# Substitutions in a minibinder against an IraD/Gp25-like protein

The binder covered a largely hydrophobic helical face of an IraD/Gp25-like domain-containing protein from Hyphomicrobiales, together with a neighbouring strand. Arginines bordered this patch.

Target sequence: MASAVGTGIDRETGLPLSGWPHVEQSIRVIFTTYFGTRVMRRWFGSLVPALLGENINPSTLLRFFTAIYAGLSFEPRFALTRIQVLSEADELRSGKLRLEIEGQYRPRGHLGDFTTDRTARMILFFGG

Starting binder, a helical protein of 75 residues: SRALMKLMKSFEESKTIEEDIKAFIEFLEALIEEEENPKYKKEYKKKLEKAKKEKDEYEASLMLIDLFNEIKENN

In silico complex, binder last:
């Protein structure tokens, strides 16, 4: 039985995973699944080429930012407060985008309880 | 999230960098309209107008992202 905090399975090891690590995995899965869908390719047009290793220009950053913001709405345990671009120029030229996202971890957000446990951060990597 | 859906639809239809920036500005305008604190609302509007005047599209995009981050941090 899953506890009041979200619980699942570590996709790499098959072992139980709960709490913030499970939220991190959920966020990564959302973006892997979300950016691969036909609907996302229609909505973001040029984002698909950037995610497939093409140059990321300044205008494309707004589309990436929007896609990240929209995707995070599928994870109620994380309330986004900040997105920071970490990529250096050579990474952007090769279509590799590193973002640090910061937000509030709400262990019971999936149950409608938005009490914050702490500020949490993770790095999202796109490209390759 | 009516503002977000409108932004995403605008991006689907957009063909230029200028149209993308305009769409994101409209997105921020919608968020700013929802702001209940009149002091923050006035400050956000001022920063948005500064971003609209920025000629460098990369700098303008960064200013818009910074403004969004500020809006989210204050809520």
């Amino acid at each position: 039985m899953a506890s009041a905090v979200g619980t699942g399975i570590d996709r790499e090891t098959g072992l139980p995973l709960s709490g913030w690590p499970h939220v991190e995995q959920s966020i990564r899965v959302i973006f892997t699944t979300y950016f691969g869908t036909r609907v996302m390719r229609r909505w973001f047009g040029s984002l698909v080429p950037a995610l497939l290793g093409e140059n990321i220009n300044p205008s494309t950053l707004l589309r990436f930012f929007t896609a990240i913001y929209a995707g995070l709405s599928f994870e109620p345990r994380f309330a986004l407060t900040r997105i920071q671009v970490l990529s250096e120029a050579d990474e952007l030229r090769s279509g590799k985008l590193r973002l640090e996202i910061e937000g509030q971890y709400r262990p019971r957000g999936h149950l409608g309880d938005f009490t914050t446990d702490r500020t949490a951060r993770m790095i999202l990597f796109f490209g390759g | 999230s009516r503002a977000l859906m409108k932004l995403m639809k605008s991006f689907e239809e957009s063909k230029t960098i200028e149209e993308d920036i305009k769409a994101f500005i409209e997105f921020l305008e919608a968020l700013i309209e929802e702001e209940e604190n009149p002091k923050y609302k006035k400050e956000y509007k001022k920063k948005l107008e500064k971003a609209k005047k920025e000629k460098d599209e990369y700098e303008a995009s960064l200013m818009l992202i910074d403004l969004f981050n500020e809006i989210k941090e204050n809520n």

All structures and changes in binding described here were computed, and none was measured. Each candidate was made from the best design so far, called the baseline, and its substitutions were carried forward only where stated.

Candidate 1. F24→Y, in binder helix 2, added a hydroxyl to a ring that lay against target L62 and F65. The target was predicted to be held far more weakly. No reliable binding arrangement emerged, perhaps because a hydroxyl is costly to bury among nonpolar side chains.

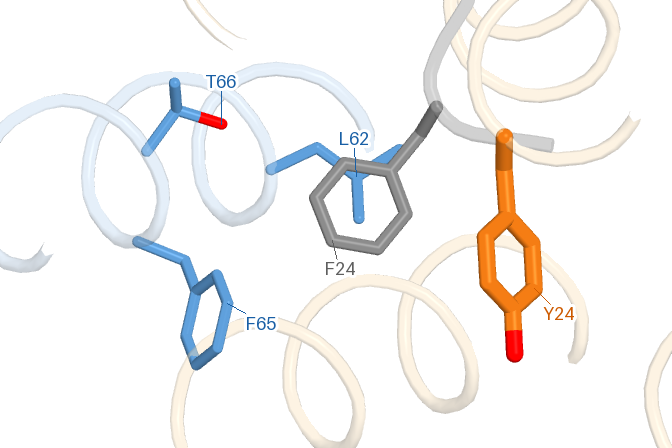
F24→Y overlaid on the baseline pose near target L62, F65 and T66, with the old side chain gray, the new one orange and target residues blue. Throughout, dashed lines are the polar contacts of just the one model drawn; the text counts only contacts that most of the models share.

Candidate 2. S61→W, in helix 4, enlarged a small residue that touched target L62. In silico, affinity fell sharply. The binder could not be placed with confidence, and the indole may have lacked room.

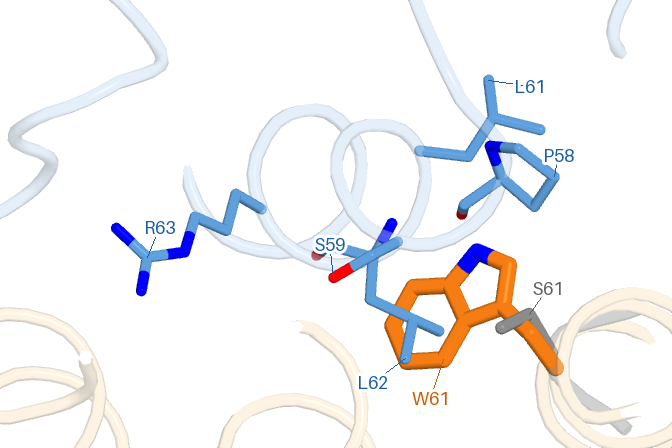
S61→W overlaid on the baseline pose near target P58, L61 and L62.

Candidate 3. E12→V, F24→W and E73→I altered helices 1, 2 and 4. E12 had grazed target R42 and W43, F24 had met target L62 and F65, and E73 had formed a salt bridge with target R82. Predicted binding strength seemed far below the baseline's. The complex was uncertain, and either crowding or lost charge pairing could have contributed.

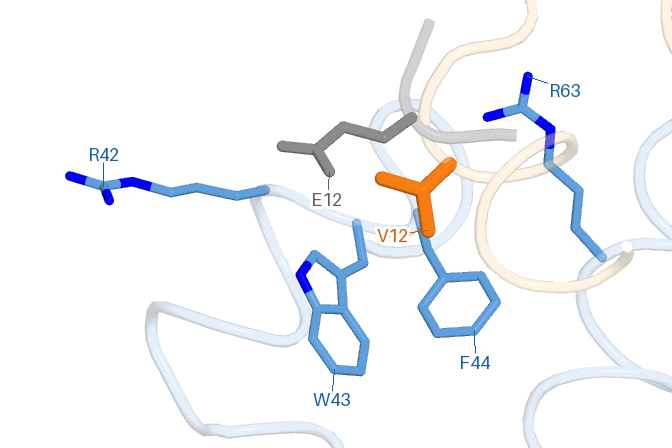
E12→V overlaid on the baseline pose near target R42 and W43.

Candidate 4. F11→D, S14→W and K72→Y came together. F11, in helix 1, had rested on target L62, R63 and T66, with a backbone hydrogen bond to R63. Loop residue S14 had brushed target R63, and K72, in helix 4, had touched target T81. The computed outcome was a large loss of binding, with no dependable pose. Putting a charge in place of the F11 ring was a plausible cause, though it was not tested alone.

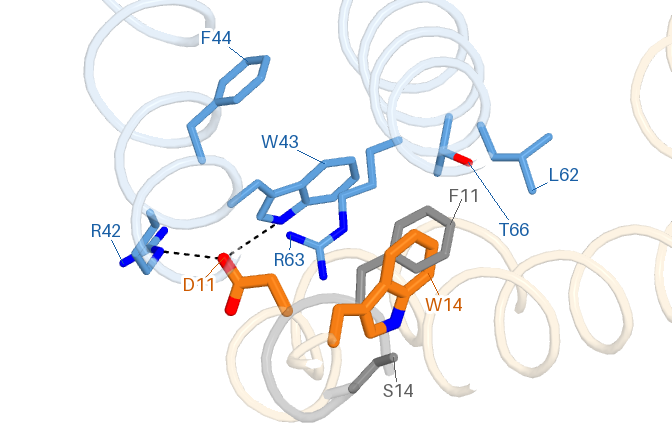
F11→D and S14→W near target W43, L62, R63 and T66.

Candidate 5. L7→H, in helix 1, replaced a leucine lying against target T66. The binder was expected to grip the target much more weakly. Its position was unresolved, possibly because the polar imidazole suited this contact poorly.

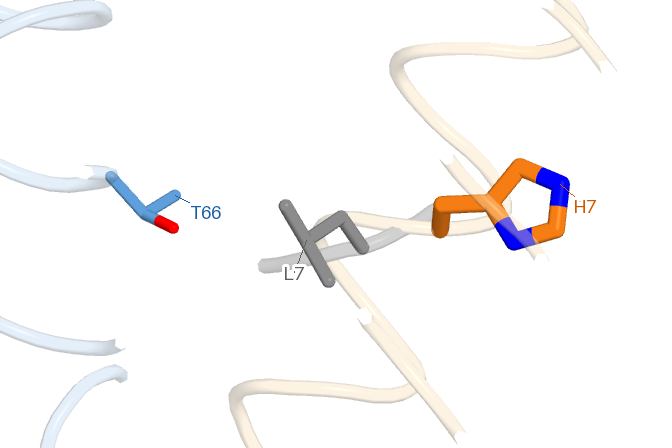
L7→H overlaid on the baseline pose beside target T66.

Candidate 6. I17→M, in helix 2, lengthened a residue that scarcely reached target S59. Modelled affinity was essentially unaltered. Methionine settled against target P58 and S59, but this extra contact apparently added little.

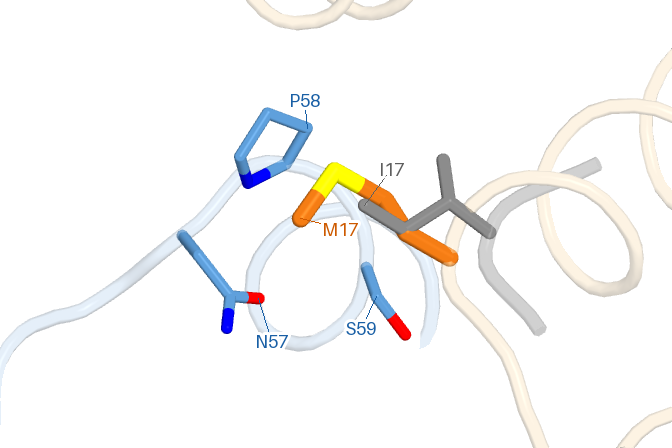
I17→M near target N57, P58 and S59.

Candidate 7. E73→K reversed the helix 4 charge that paired with target R82. Computed binding appeared weaker than the baseline's. Lysine only grazed target Q104, and several contacts lapsed, including the packing of binder N69 against R82. Exchanging a salt bridge for like charges probably explained the decline.

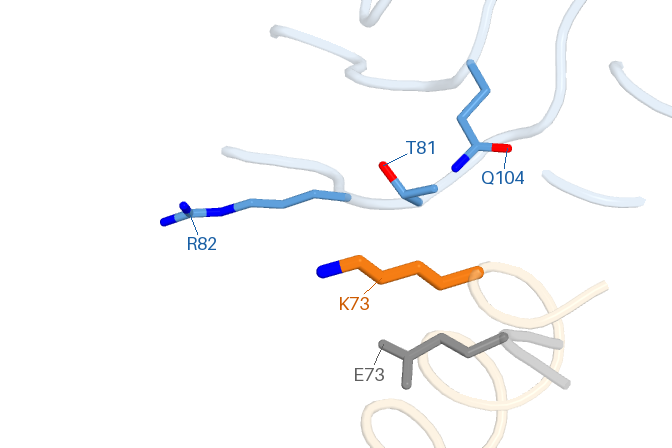
E73→K near target T81, R82 and Q104.

Candidate 8. L62→Y changed a binder helix 4 residue that had no consistent target contact. The predicted result was a gain in binding, and this candidate became the baseline. Tyrosine reached target L61 and V85, suggesting that its longer side chain covered hydrophobic surface that leucine had missed.

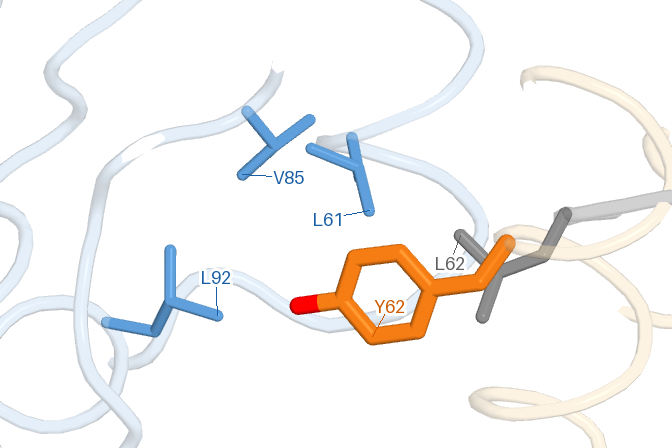
Binder L62→Y near target L61, V85 and L92.

Candidate 9. E57→I, Y58→F and F68→E all lay in helix 4. E57 had touched target P58, Y58 had met target N57 and P58 and hydrogen-bonded to the target I56 backbone, and F68 had covered target F65 and Y69. The target was predicted to be held far more loosely, and no credible complex emerged. A carboxylate facing two aromatic rings seemed a likely liability, although the three effects could not be separated.

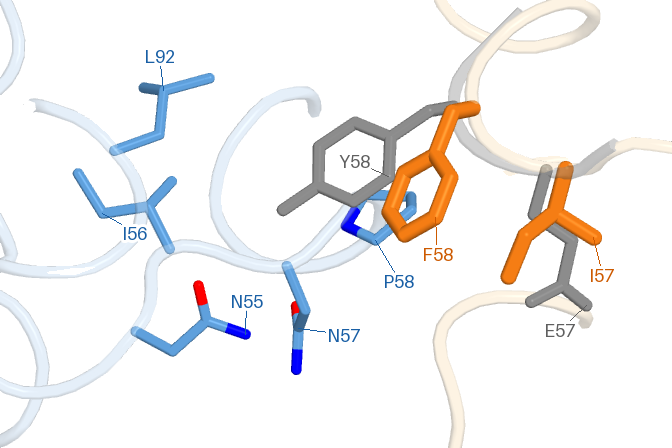
Y58→F and E57→I overlaid on the baseline pose near target I56, N57 and P58.

Candidate 10. S61→A removed the hydroxyl from the helix 4 serine beside target L62. In silico, affinity dropped steeply, and the binder had no trustworthy placement. Since both alanine and tryptophan fared badly, bulk alone could not account for the preference. Serine had shown no hydrogen bond to the target, so the contacts left its advantage unexplained.

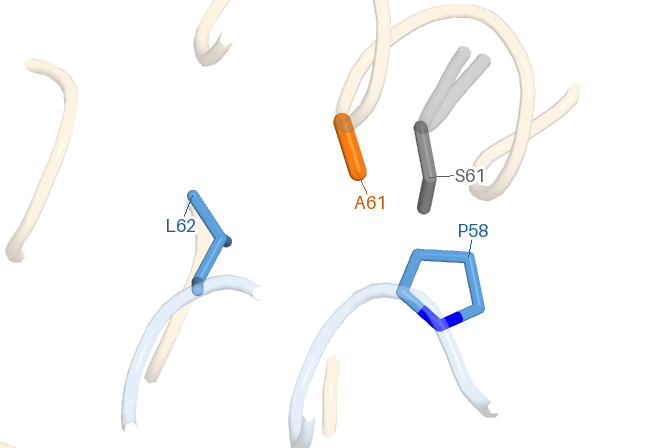
S61→A near target P58 and L62.

Candidate 11. I21→V and F24→L in helix 2 accompanied N69→R in helix 4. I21 had skimmed target L62, F24 had met target L62 and F65, and N69 had leaned on target R82 while hydrogen-bonding to the target I83 backbone. Modelled binding looked far weaker than the baseline's. No pose was convincing, perhaps through reduced hydrophobic packing, loss of the hydrogen bond, or both.

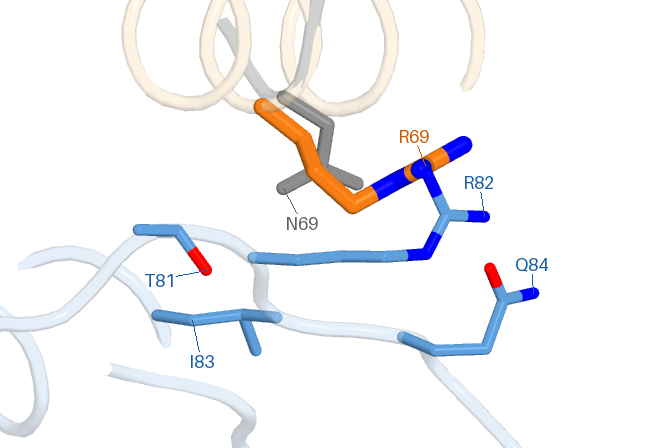
N69→R overlaid on the baseline pose near target R82 and I83.

Candidate 12. K72→L removed a helix 4 charge beside target T81. The computed outcome was no real change in binding. Leucine touched target Y69, L80 and T81, and binder E73 gained a backbone hydrogen bond with T81. Packing lost at target W43 and F65 may have offset these additions.

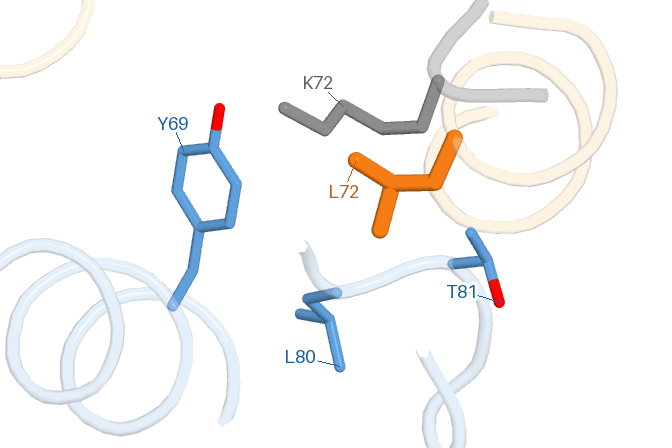
K72→L near target Y69, L80 and T81.

Candidate 13. E36→K, in a loop without steady target contact, joined I65→L and K72→L in helix 4. I65 had rested on target L61, L62 and F65, and K72 on target T81. The target was predicted to be held more tightly, and all three substitutions entered the baseline. Binder L65 kept the same partners, while L72 again reached target Y69, L80 and T81. Because K72→L alone had been neutral, a better fit of leucine at position 65 was plausible, but the charge reversal or a joint effect could not be excluded.

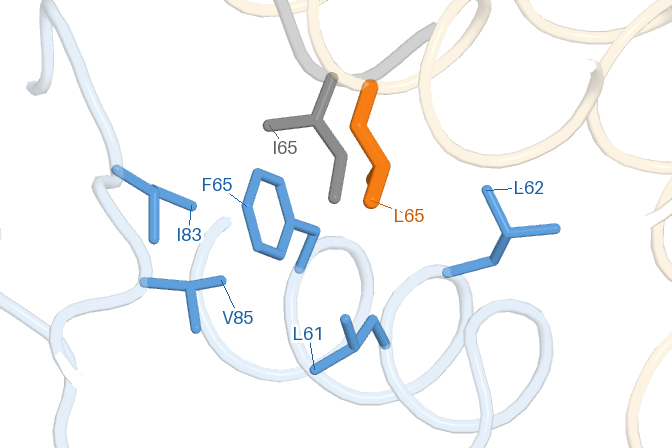
I65→L near target L61, L62 and F65.

Candidate 14. M8→I introduced branching into a helix 1 residue that touched target W43. In silico, affinity stayed about the same. Isoleucine preserved the contact, suggesting that either hydrophobic side chain could serve.

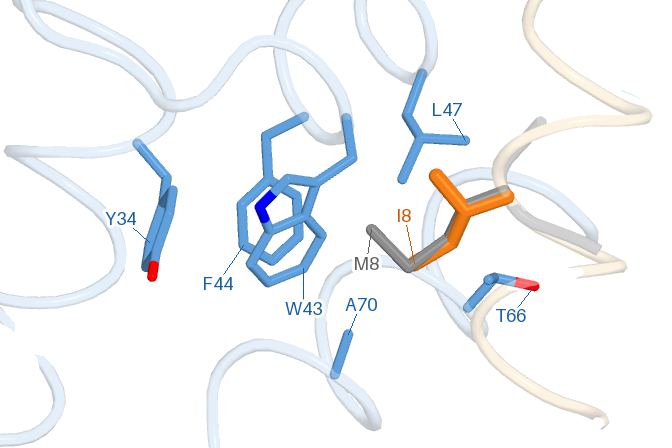
M8→I near target W43, T66 and A70.

Candidate 15. E43→R in helix 3 was combined with E57→P and Y58→L in helix 4. Neither glutamate had a steady target contact in this baseline, whereas Y58 lay against target N57 and P58. Predicted binding strength seemed lower than the baseline's. Binder R43 made no lasting contact, P57 grazed target P58, and L58 met target G53, N55 and P58. Proline may have disturbed the helix, or leucine may have replaced the ring poorly.

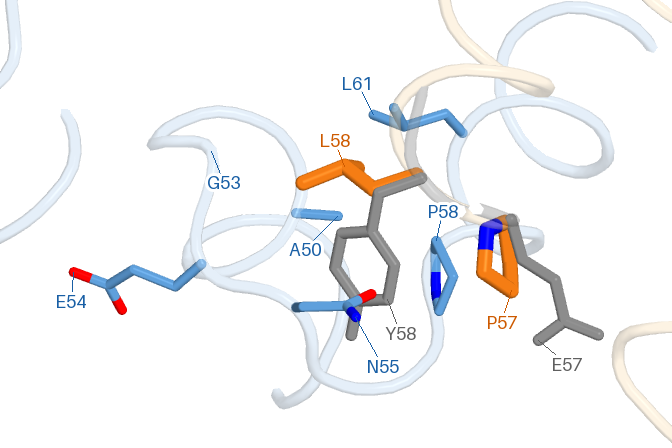
Y58→L and E57→P near target G53, N55 and P58, with the baseline binder overlaid on the new pose.

Candidate 16. K22→Q neutralized a helix 2 residue with no regular target contact. The modelled outcome was a loss of binding. Glutamine also stayed off the target, and although packing shifted around target W43, P58 and S59, the contacts offered no clear explanation.

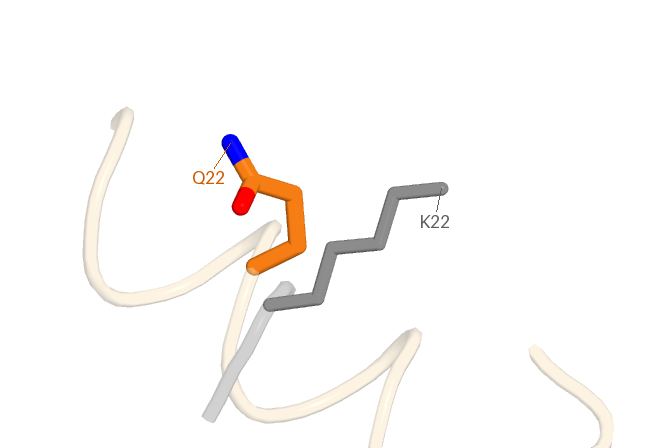
K22→Q, with no target residue close enough to be drawn.

Candidate 17. I17→T in helix 2, with L65→V and F68→I in helix 4, shrank three side chains. I17 had touched target S59, L65 had met target L61, L62 and F65, and F68 had covered target F65 and Y69. The target was expected to be held far more weakly. Binder T17 gained a hydrogen bond to target N57, but V65 only brushed target L62, and I68 missed target Y69. The lost hydrophobic packing probably outweighed the new bond.

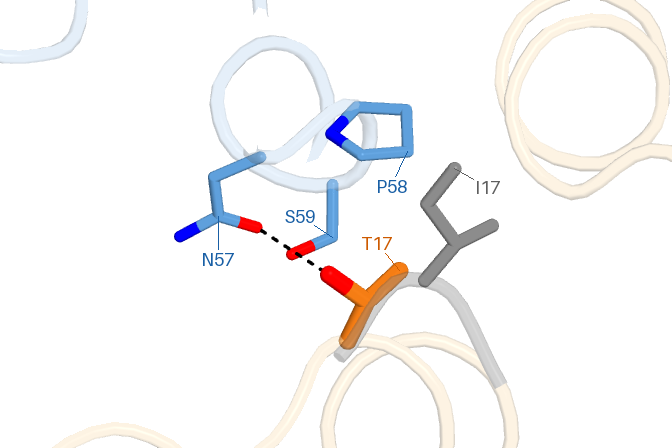
I17→T near target N57, P58 and S59.

The best design was candidate 13, which carried E36→K, L62→Y, I65→L and K72→L. It was predicted to bind far better than the starting binder, through a confidently modelled interface.

Final sequence: SRALMKLMKSFEESKTIEEDIKAFIEFLEALIEEEKNPKYKKEYKKKLEKAKKEKDEYEASYMLLDLFNEILENN

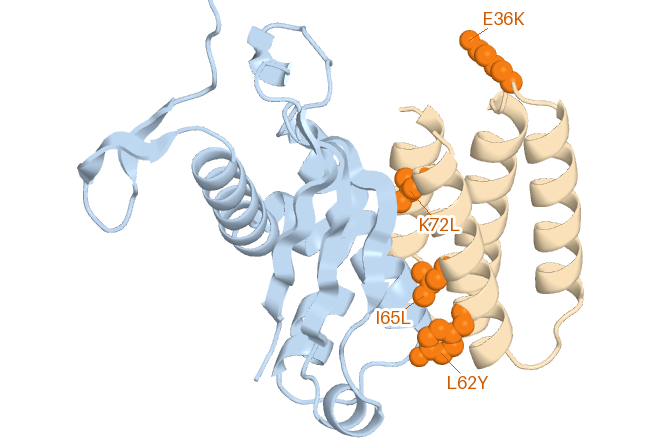
The final complex, with the target pale blue, the binder pale orange and the side chains that differ from the start as orange spheres.

Against this target, the predictions favored a broad hydrophobic face over target L61, L62, F65, T66 and Y69. The binder supplied it with phenylalanines at positions 11, 24 and 68 and leucines at 7 and 65, supported by the untested L4 and F27, although the evidence for 11, 65 and 68 came only from combined substitutions. They also favored serine at binder position 61, an acidic residue at 73 opposite target R82, and tyrosine at 62, which finally lay against target P58. Polar contacts from binder D20 to target S59 and R63, and from binder N69 to the target I83 backbone, remained in the final design, while binder positions 8, 17 and 72 tolerated hydrophobic replacements. The predictions disfavored adding polarity to the hydrophobic face, shrinking its side chains, replacing binder S61, or setting a positive charge opposite target R82.